Nanobody design against a Tissierellales acyl carrier protein

A tyrosine on a helix, with several side chains of the starting nanobody gathered around it, was the most distinctive residue of this site on the acyl carrier protein from Tissierellales. Nothing here was measured experimentally; all structures and binding effects are computed predictions.

Target sequence: MDKKEIVQSLKKIFSKYFNIDEEFKEENFDKALTGFFSFDYSDLVYLYILIEEIFNITIDGRQLREYRFNTVNGIVKVVMESMPI

Starting nanobody sequence: QVQLQESGGGLVQAGGSLRLSCAASGSTISNYLVGWYRQAPGKEREFVAAIYRDVLIFYADSVKGRFTISRDNAKNTVYLQMNSLKPEDTAVYYCAVDVGRRGRSRYWGQGTQVTVSS

Numbering runs sequentially along each chain and follows no antibody scheme. That target tyrosine, Tyr48, lay in a hydrophobic stretch with Tyr41, Leu44, Val45 and Ile49, covered mainly by the binder's CDR2 loop. The binder's CDR1 rested on target Ser42 and Val45, and its CDR3 reached target Tyr17 and Tyr46. Each candidate made substitutions in the binder and was compared with the best design so far.

The first candidate changed tyrosine 52 to aspartate, removing a CDR2 ring that lay against target Val45, Tyr48 and Ile49. Predicted affinity fell, and no reliable pose emerged. A short, charged side chain probably suited this nonpolar surface poorly.

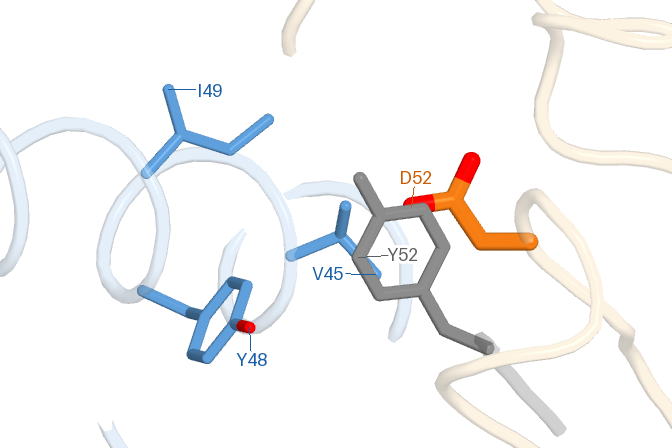
Tyrosine 52 to aspartate near target Val45, Tyr48 and Ile49, with the old side chain gray, the new one orange and target residues blue. Each close-up shows one of several predicted models, with close polar atoms joined by dashes; a bond that most other predictions lack is treated as absent in the text.

Isoleucine 57 to threonine was paired with arginine 106 to leucine. The isoleucine had no consistent target contact, and the arginine only grazed target Ser42. This candidate came out behind in the prediction, with its placement uncertain. Such sparse contacts do not explain the loss.

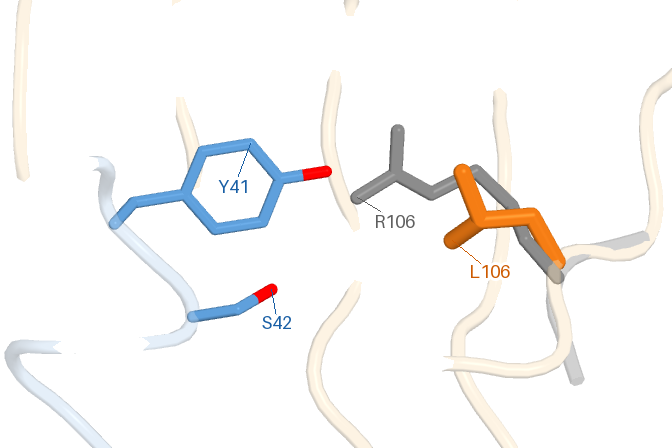
Arginine 106 to leucine near target Tyr41 and Ser42, with the variant overlaid on the earlier pose.

Another candidate combined leucine 56 to methionine with phenylalanine 58 to tyrosine. The leucine had touched target Val45, Tyr48 and Leu64, and the phenylalanine target Tyr41 and Leu44. Predicted affinity held about level, and the starting design was retained. Met56 added target Leu44 to its contacts, while Tyr58 kept the old ring's partners. Both substitutions largely preserved size and character, which may be why little changed.

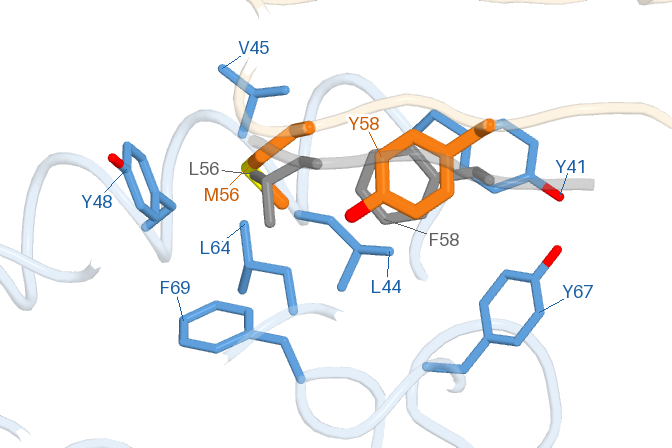
Leucine 56 to methionine and phenylalanine 58 to tyrosine among target Tyr41, Leu44, Val45, Tyr48 and Leu64.

Valine 55 to tryptophan and leucine 56 to tryptophan came next. Both old residues touched target Tyr48, and the leucine also met Val45 and Leu64. Predicted affinity rose sharply, making this the best design so far. Trp55 spanned target Tyr48, Gly61, Arg62 and Leu64, and Trp56 covered Leu44, Val45, Tyr48 and Phe69, although binder Phe58 lost target Leu44. The broad indole rings probably buried more surface around Tyr48, but their separate contributions could not be told apart.

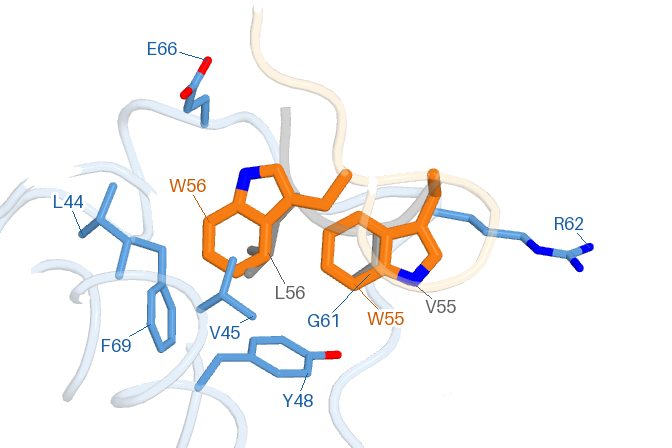
Valine 55 to tryptophan and leucine 56 to tryptophan around target Leu44, Val45, Tyr48, Gly61, Arg62 and Phe69.

With both tryptophans carried forward, phenylalanine 58 to isoleucine replaced a ring that now rested on target Tyr41 and Val45. The candidate came out far behind in the prediction and had no dependable pose. Isoleucine is also hydrophobic, so the flat shape of an aromatic ring seemed to matter here.

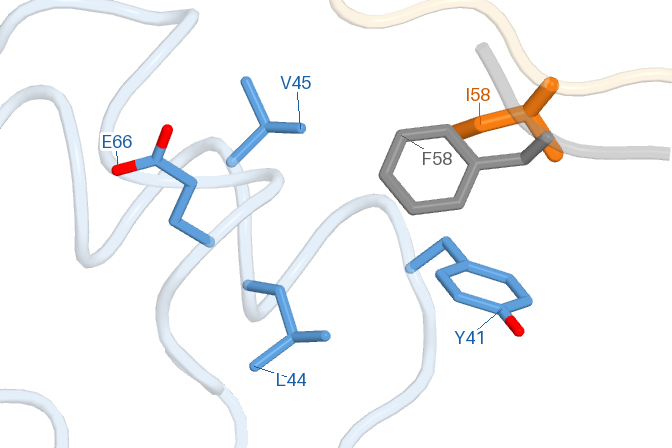
Phenylalanine 58 to isoleucine near target Tyr41, Leu44, Val45 and Glu66.

In CDR3, arginine 101 to lysine altered a residue that by then only brushed target Tyr46 and Leu50. It came out ahead in the prediction and became the best design so far. Lys101 settled against target Ile49. Its slimmer chain may have fitted that hydrophobic surface better than arginine did, while keeping the positive charge.

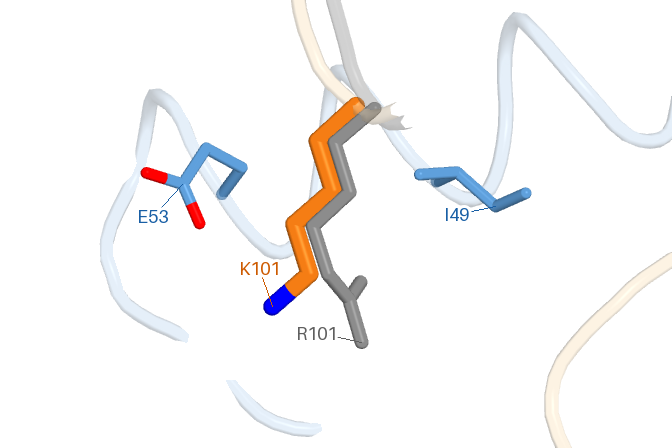
Arginine 101 to lysine beside target Ile49 and Glu53.

On that background, tyrosine 52 to phenylalanine was combined with tryptophan 56 to leucine. Both old rings touched target Val45 and Tyr48, with the tyrosine also on Ile49 and the tryptophan on Leu44. Predicted affinity fell steeply, and the binder could not be placed with confidence. The missing hydroxyl, the smaller hydrophobic side chain or both could have been responsible.

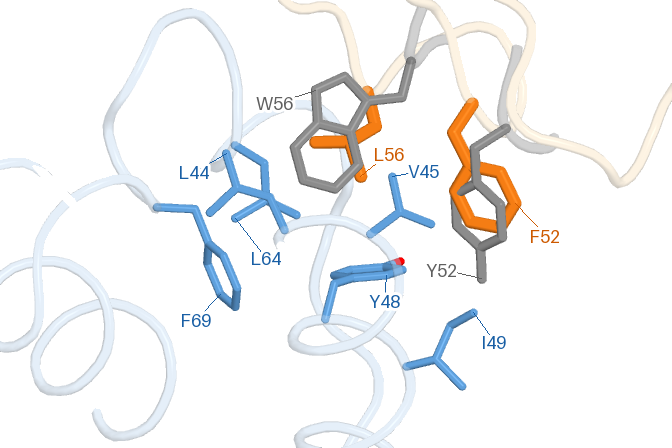
Tyrosine 52 to phenylalanine and tryptophan 56 to leucine near target Leu44, Val45, Tyr48 and Ile49.

Aspartate 54 to glutamate accompanied tryptophan 55 to leucine. The aspartate had formed a salt bridge with target Arg62, and the tryptophan lay across Tyr48, Gly61 and Arg62. A large fall in predicted affinity followed. Glu54 found no lasting partner, and Leu55 retained only target Gly61. Binder Lys101 also left target Ile49, and binder Arg104 lost a hydrogen bond to target Ser42. Keeping the charge and hydrophobicity apparently did not make up for the altered shapes.

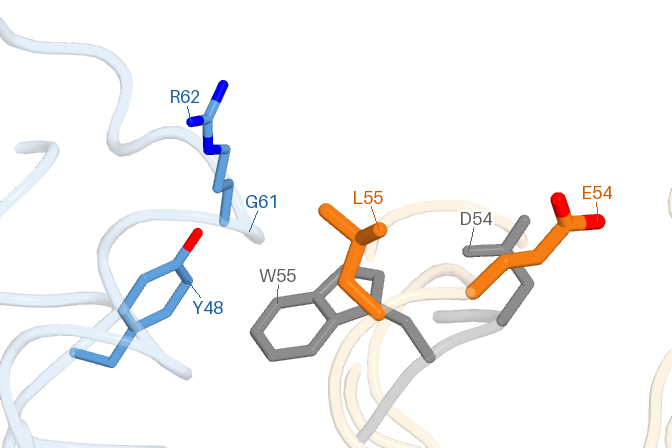
Aspartate 54 to glutamate and tryptophan 55 to leucine beside target Tyr48, Gly61 and Arg62.

Glycine 100 to aspartate added a side chain where CDR3 passed lightly over target Tyr46 and Ile49. This candidate finished far behind in the prediction. Asp100 made no stable contact, and binder Arg104 lost its hydrogen bonds to target Ser42. The loop may have needed glycine's small size or flexibility to position that arginine.

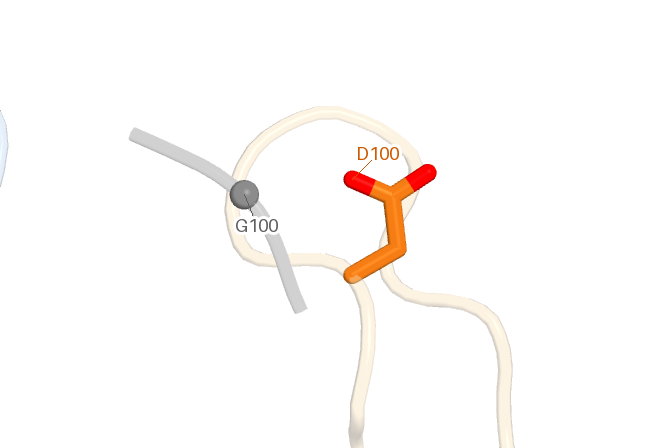
Glycine 100 to aspartate, with no target residue near enough to be drawn.

Arginine 104 to aspartate reversed the charge of a residue that hydrogen bonded to target Ser42, including its backbone, formed a salt bridge with Asp43 and lay against Tyr46. Predicted affinity dropped heavily. Asp104 kept none of these contacts. Binder Lys101 lost target Ile49, and binder Arg102 exchanged its salt bridge with target Glu53 for contact with Tyr46. A short acid could not donate the same hydrogen bonds and was probably repelled by target Asp43.

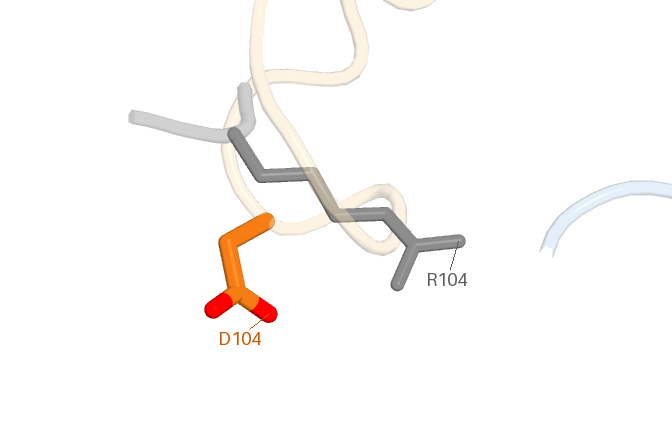
Arginine 104 to aspartate, with the old binder overlaid on the new pose and no target residue within drawing range.

Tyrosine 52 to isoleucine was tried with glycine 103 to alanine. The tyrosine covered target Val45, Tyr48 and Ile49, whereas the glycine skimmed Tyr46. The prediction put the pair far behind. Ile52 kept target Val45 and Ile49 but missed Tyr48, and Ala103 remained marginal. Lost ring packing was a plausible cause, though alanine might also have constrained CDR3.

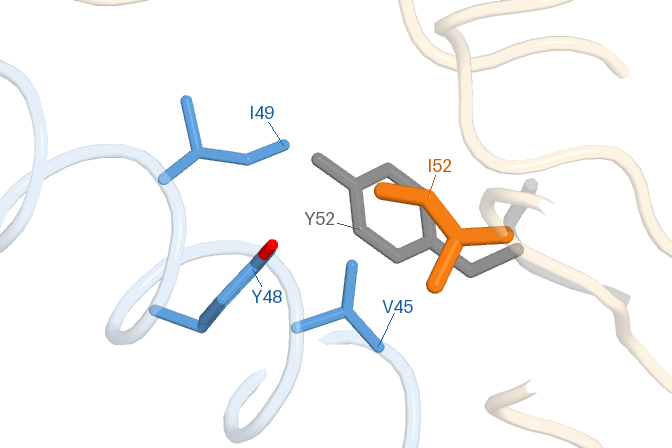
Tyrosine 52 to isoleucine against target Val45, Tyr48 and Ile49.

Arginine 102 to lysine changed the residue that lay against target Glu53 and formed a salt bridge with it. Predicted affinity fell. Lys102 rested on target Tyr46 instead, while binder Lys101 lost target Ile49 and binder Arg104 lost its bond to the target Ser42 backbone. Positive charge alone seemed insufficient, perhaps because the bridge needed arginine's reach and broad guanidinium group.

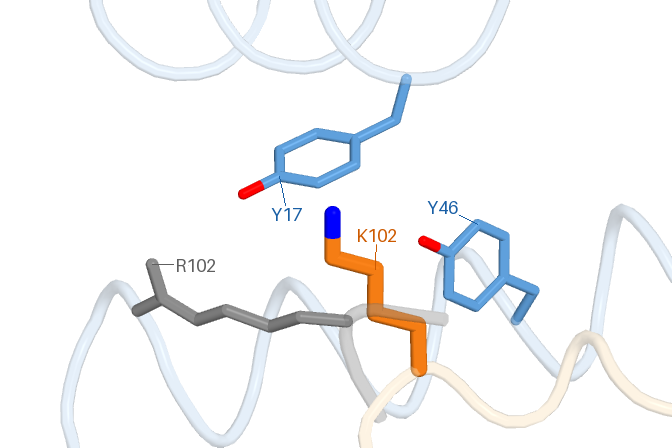
Arginine 102 to lysine near target Tyr17 and Tyr46, with the old binder overlaid on the new pose.

Tyrosine 52 to phenylalanine was then made alone, removing just the hydroxyl from the ring on target Val45, Tyr48 and Ile49. It came out behind in the prediction. Phe52 kept the same partners, so local contacts do not explain the result. CDR3 did rearrange: Arg102 gained target Tyr17, Tyr46 and Ile49, Lys101 left Ile49, and Arg104 lost its bonds to Ser42. The loss was smaller than when tryptophan 56 to leucine accompanied it, suggesting that Trp56 contributed in its own right.

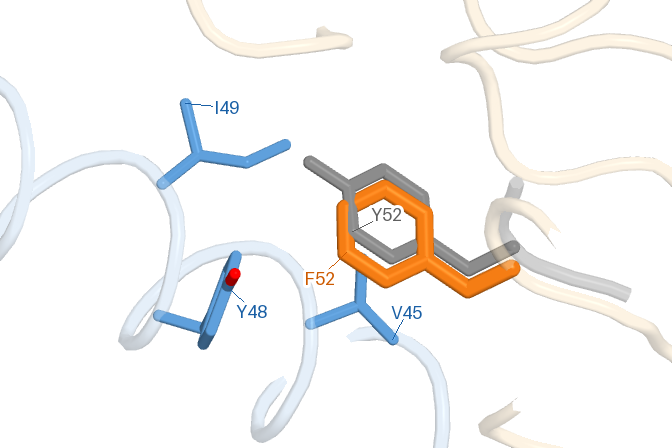
Tyrosine 52 to phenylalanine beside target Val45, Tyr48 and Ile49.

Tryptophan 55 to asparagine put a small polar residue in place of the ring spanning target Tyr48, Gly61 and Arg62. The fall in predicted affinity was large. Asn55 only grazed target Gly61 and Arg65. Binder Leu33, Tyr37 and Ala50 all lost target Tyr41, although binder Arg102 gained contacts with target Tyr46. This single substitution suggested that the indole helped seat the whole binder.

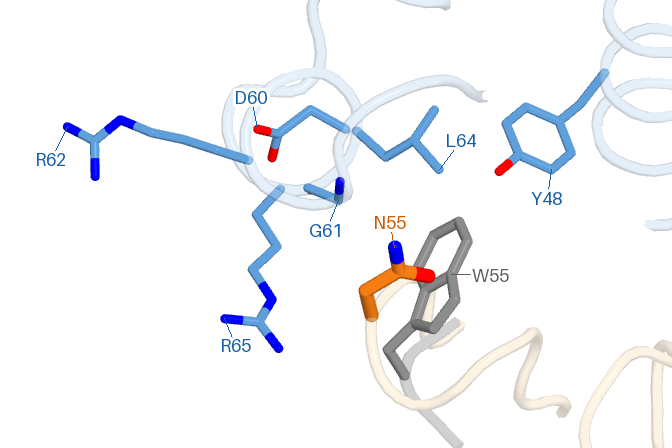
Tryptophan 55 to asparagine near target Tyr48, Gly61, Arg62 and Arg65.

Alanine 50 to valine was joined by phenylalanine 58 to arginine. Both old residues touched target Tyr41, and the phenylalanine also met Val45. The candidate came out well behind in the prediction, without a trustworthy pose. Crowding by valine or a charge in place of the ring may have disturbed the fit around target Tyr41.

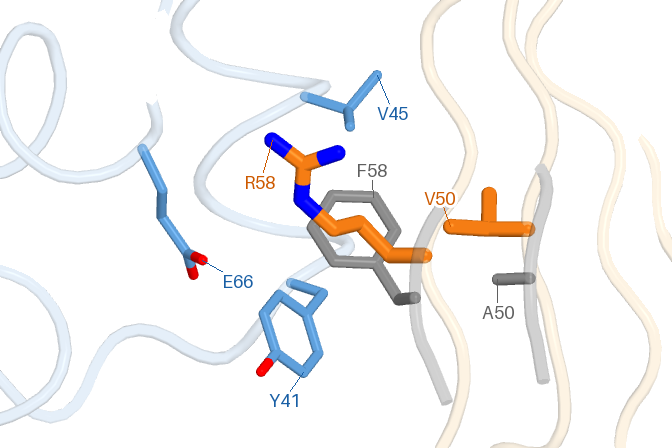
Alanine 50 to valine and phenylalanine 58 to arginine near target Tyr41, Val45 and Glu66.

Lysine 101 to phenylalanine and arginine 104 to isoleucine made CDR3 more hydrophobic. The lysine had touched target Ile49, and the arginine Ser42, Asp43 and Tyr46. Predicted affinity fell a long way. Phe101 reached target Tyr17 and Leu50, but Ile104 had no persistent contact, and binder Arg102 lost its bridge to target Glu53. The new packing probably could not replace the polar interactions, though the phenylalanine's own effect remained unknown.

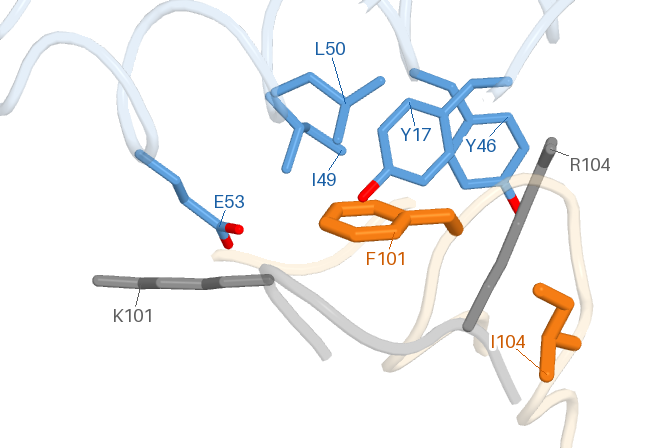
Lysine 101 to phenylalanine and arginine 104 to isoleucine near target Tyr17, Tyr46, Ile49 and Leu50, with the old binder overlaid on the new pose.

Phenylalanine 58 to arginine was also paired with glycine 100 to valine. The ring had rested on target Tyr41 and Val45, and the glycine had brushed Tyr46 and Ile49. This combination landed far behind in the prediction. Arg58 touched target Tyr41 and formed a salt bridge with Glu66, Val100 pressed against Tyr46 and Ile49, and binder Asp98 hydrogen bonded to target Ser42. However, binder Leu33, Tyr37 and Ala50 lost target Tyr41, which may have outweighed those gains.

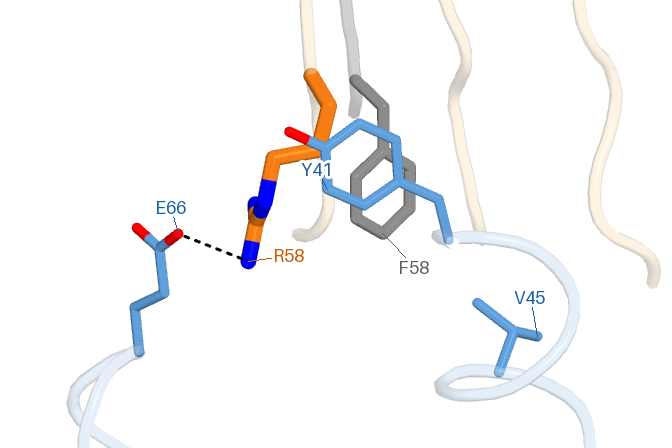
Phenylalanine 58 to arginine beside target Tyr41, Val45 and Glu66.

Aspartate 54 to tyrosine and tryptophan 55 to serine replaced the salt bridge to target Arg62 and the ring over Tyr48, Gly61 and Arg62. Predicted affinity declined sharply. Tyr54 made no regular contact, and Ser55 scarcely reached target Gly61. CDR3 also lost contacts with target Ile49, Glu53 and the Ser42 backbone. An aromatic ring one position earlier apparently could not stand in for the tryptophan.

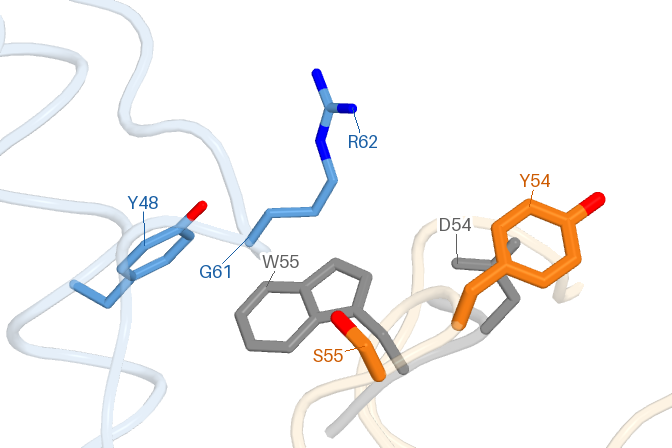
Aspartate 54 to tyrosine and tryptophan 55 to serine near target Tyr48, Gly61 and Arg62.

Alanine 50 to glutamine came with arginine 106 to lysine. The alanine sat against target Tyr41, while the arginine lightly touched Tyr41 and Ser42. The pair came out far behind in the prediction. Gln50 hydrogen bonded to target Ser42, and Lys106 stayed peripheral. Binder Leu33 and Tyr37 lost target Tyr41, and binder Lys101 lost target Ile49. Glutamine may have crowded the space around target Tyr41, although its effect was not isolated.

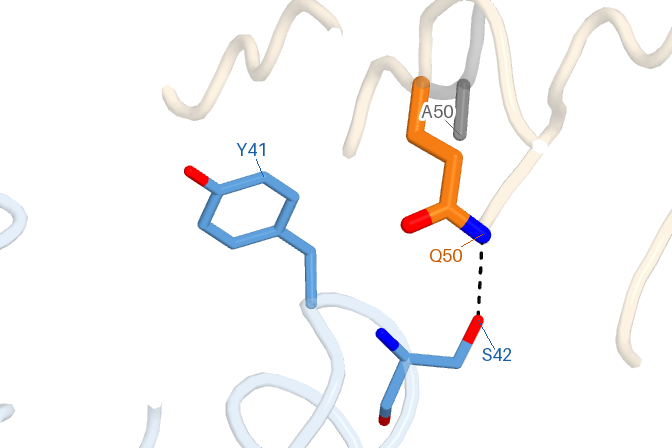
Alanine 50 to glutamine beside target Tyr41 and Ser42.

The best design overall carried valine 55 to tryptophan, leucine 56 to tryptophan and arginine 101 to lysine. It came out far ahead of the start in the prediction, with moderate confidence in the modelled interface.

Final nanobody sequence: QVQLQESGGGLVQAGGSLRLSCAASGSTISNYLVGWYRQAPGKEREFVAAIYRDWWIFYADSVKGRFTISRDNAKNTVYLQMNSLKPEDTAVYYCAVDVGKRGRSRYWGQGTQVTVSS

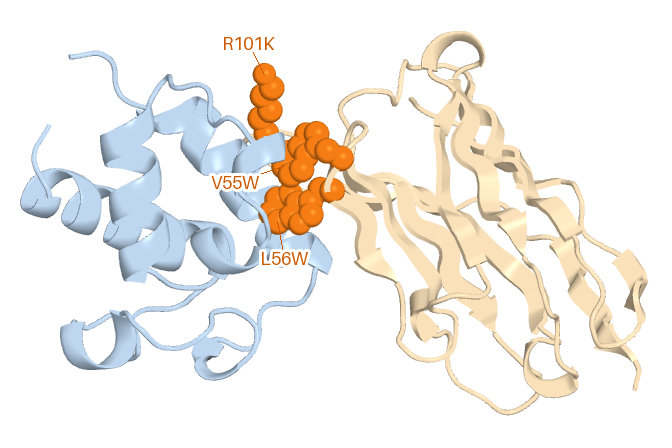
The final complex, with the target pale blue, the binder pale orange and side chains that differ from the start as orange spheres.

The predictions favored aromatic coverage of the target's hydrophobic stretch: binder Tyr52 over Val45, Tyr48 and Ile49, Trp55 between Tyr48 and Arg62, and Trp56 over Leu44, Val45 and Tyr48. Target Tyr41 appeared to want an aromatic ring at binder position 58 and a small residue at 50, with binder Leu33 and Phe47 alongside and a hydrogen bond from binder Tyr37.

Around that core, the predictions favored binder Arg104 for target Ser42 and Asp43, Arg102 for Glu53, and Lys101 against Ile49. Binder Arg53 and Asp54 formed salt bridges with target Glu52 and Arg62, though neither was tested alone. The predictions argued against shrinking the CDR2 rings, removing the hydroxyl of binder Tyr52, putting acids at binder positions 52, 100 or 104, and gaining new contacts at the expense of those around target Tyr41.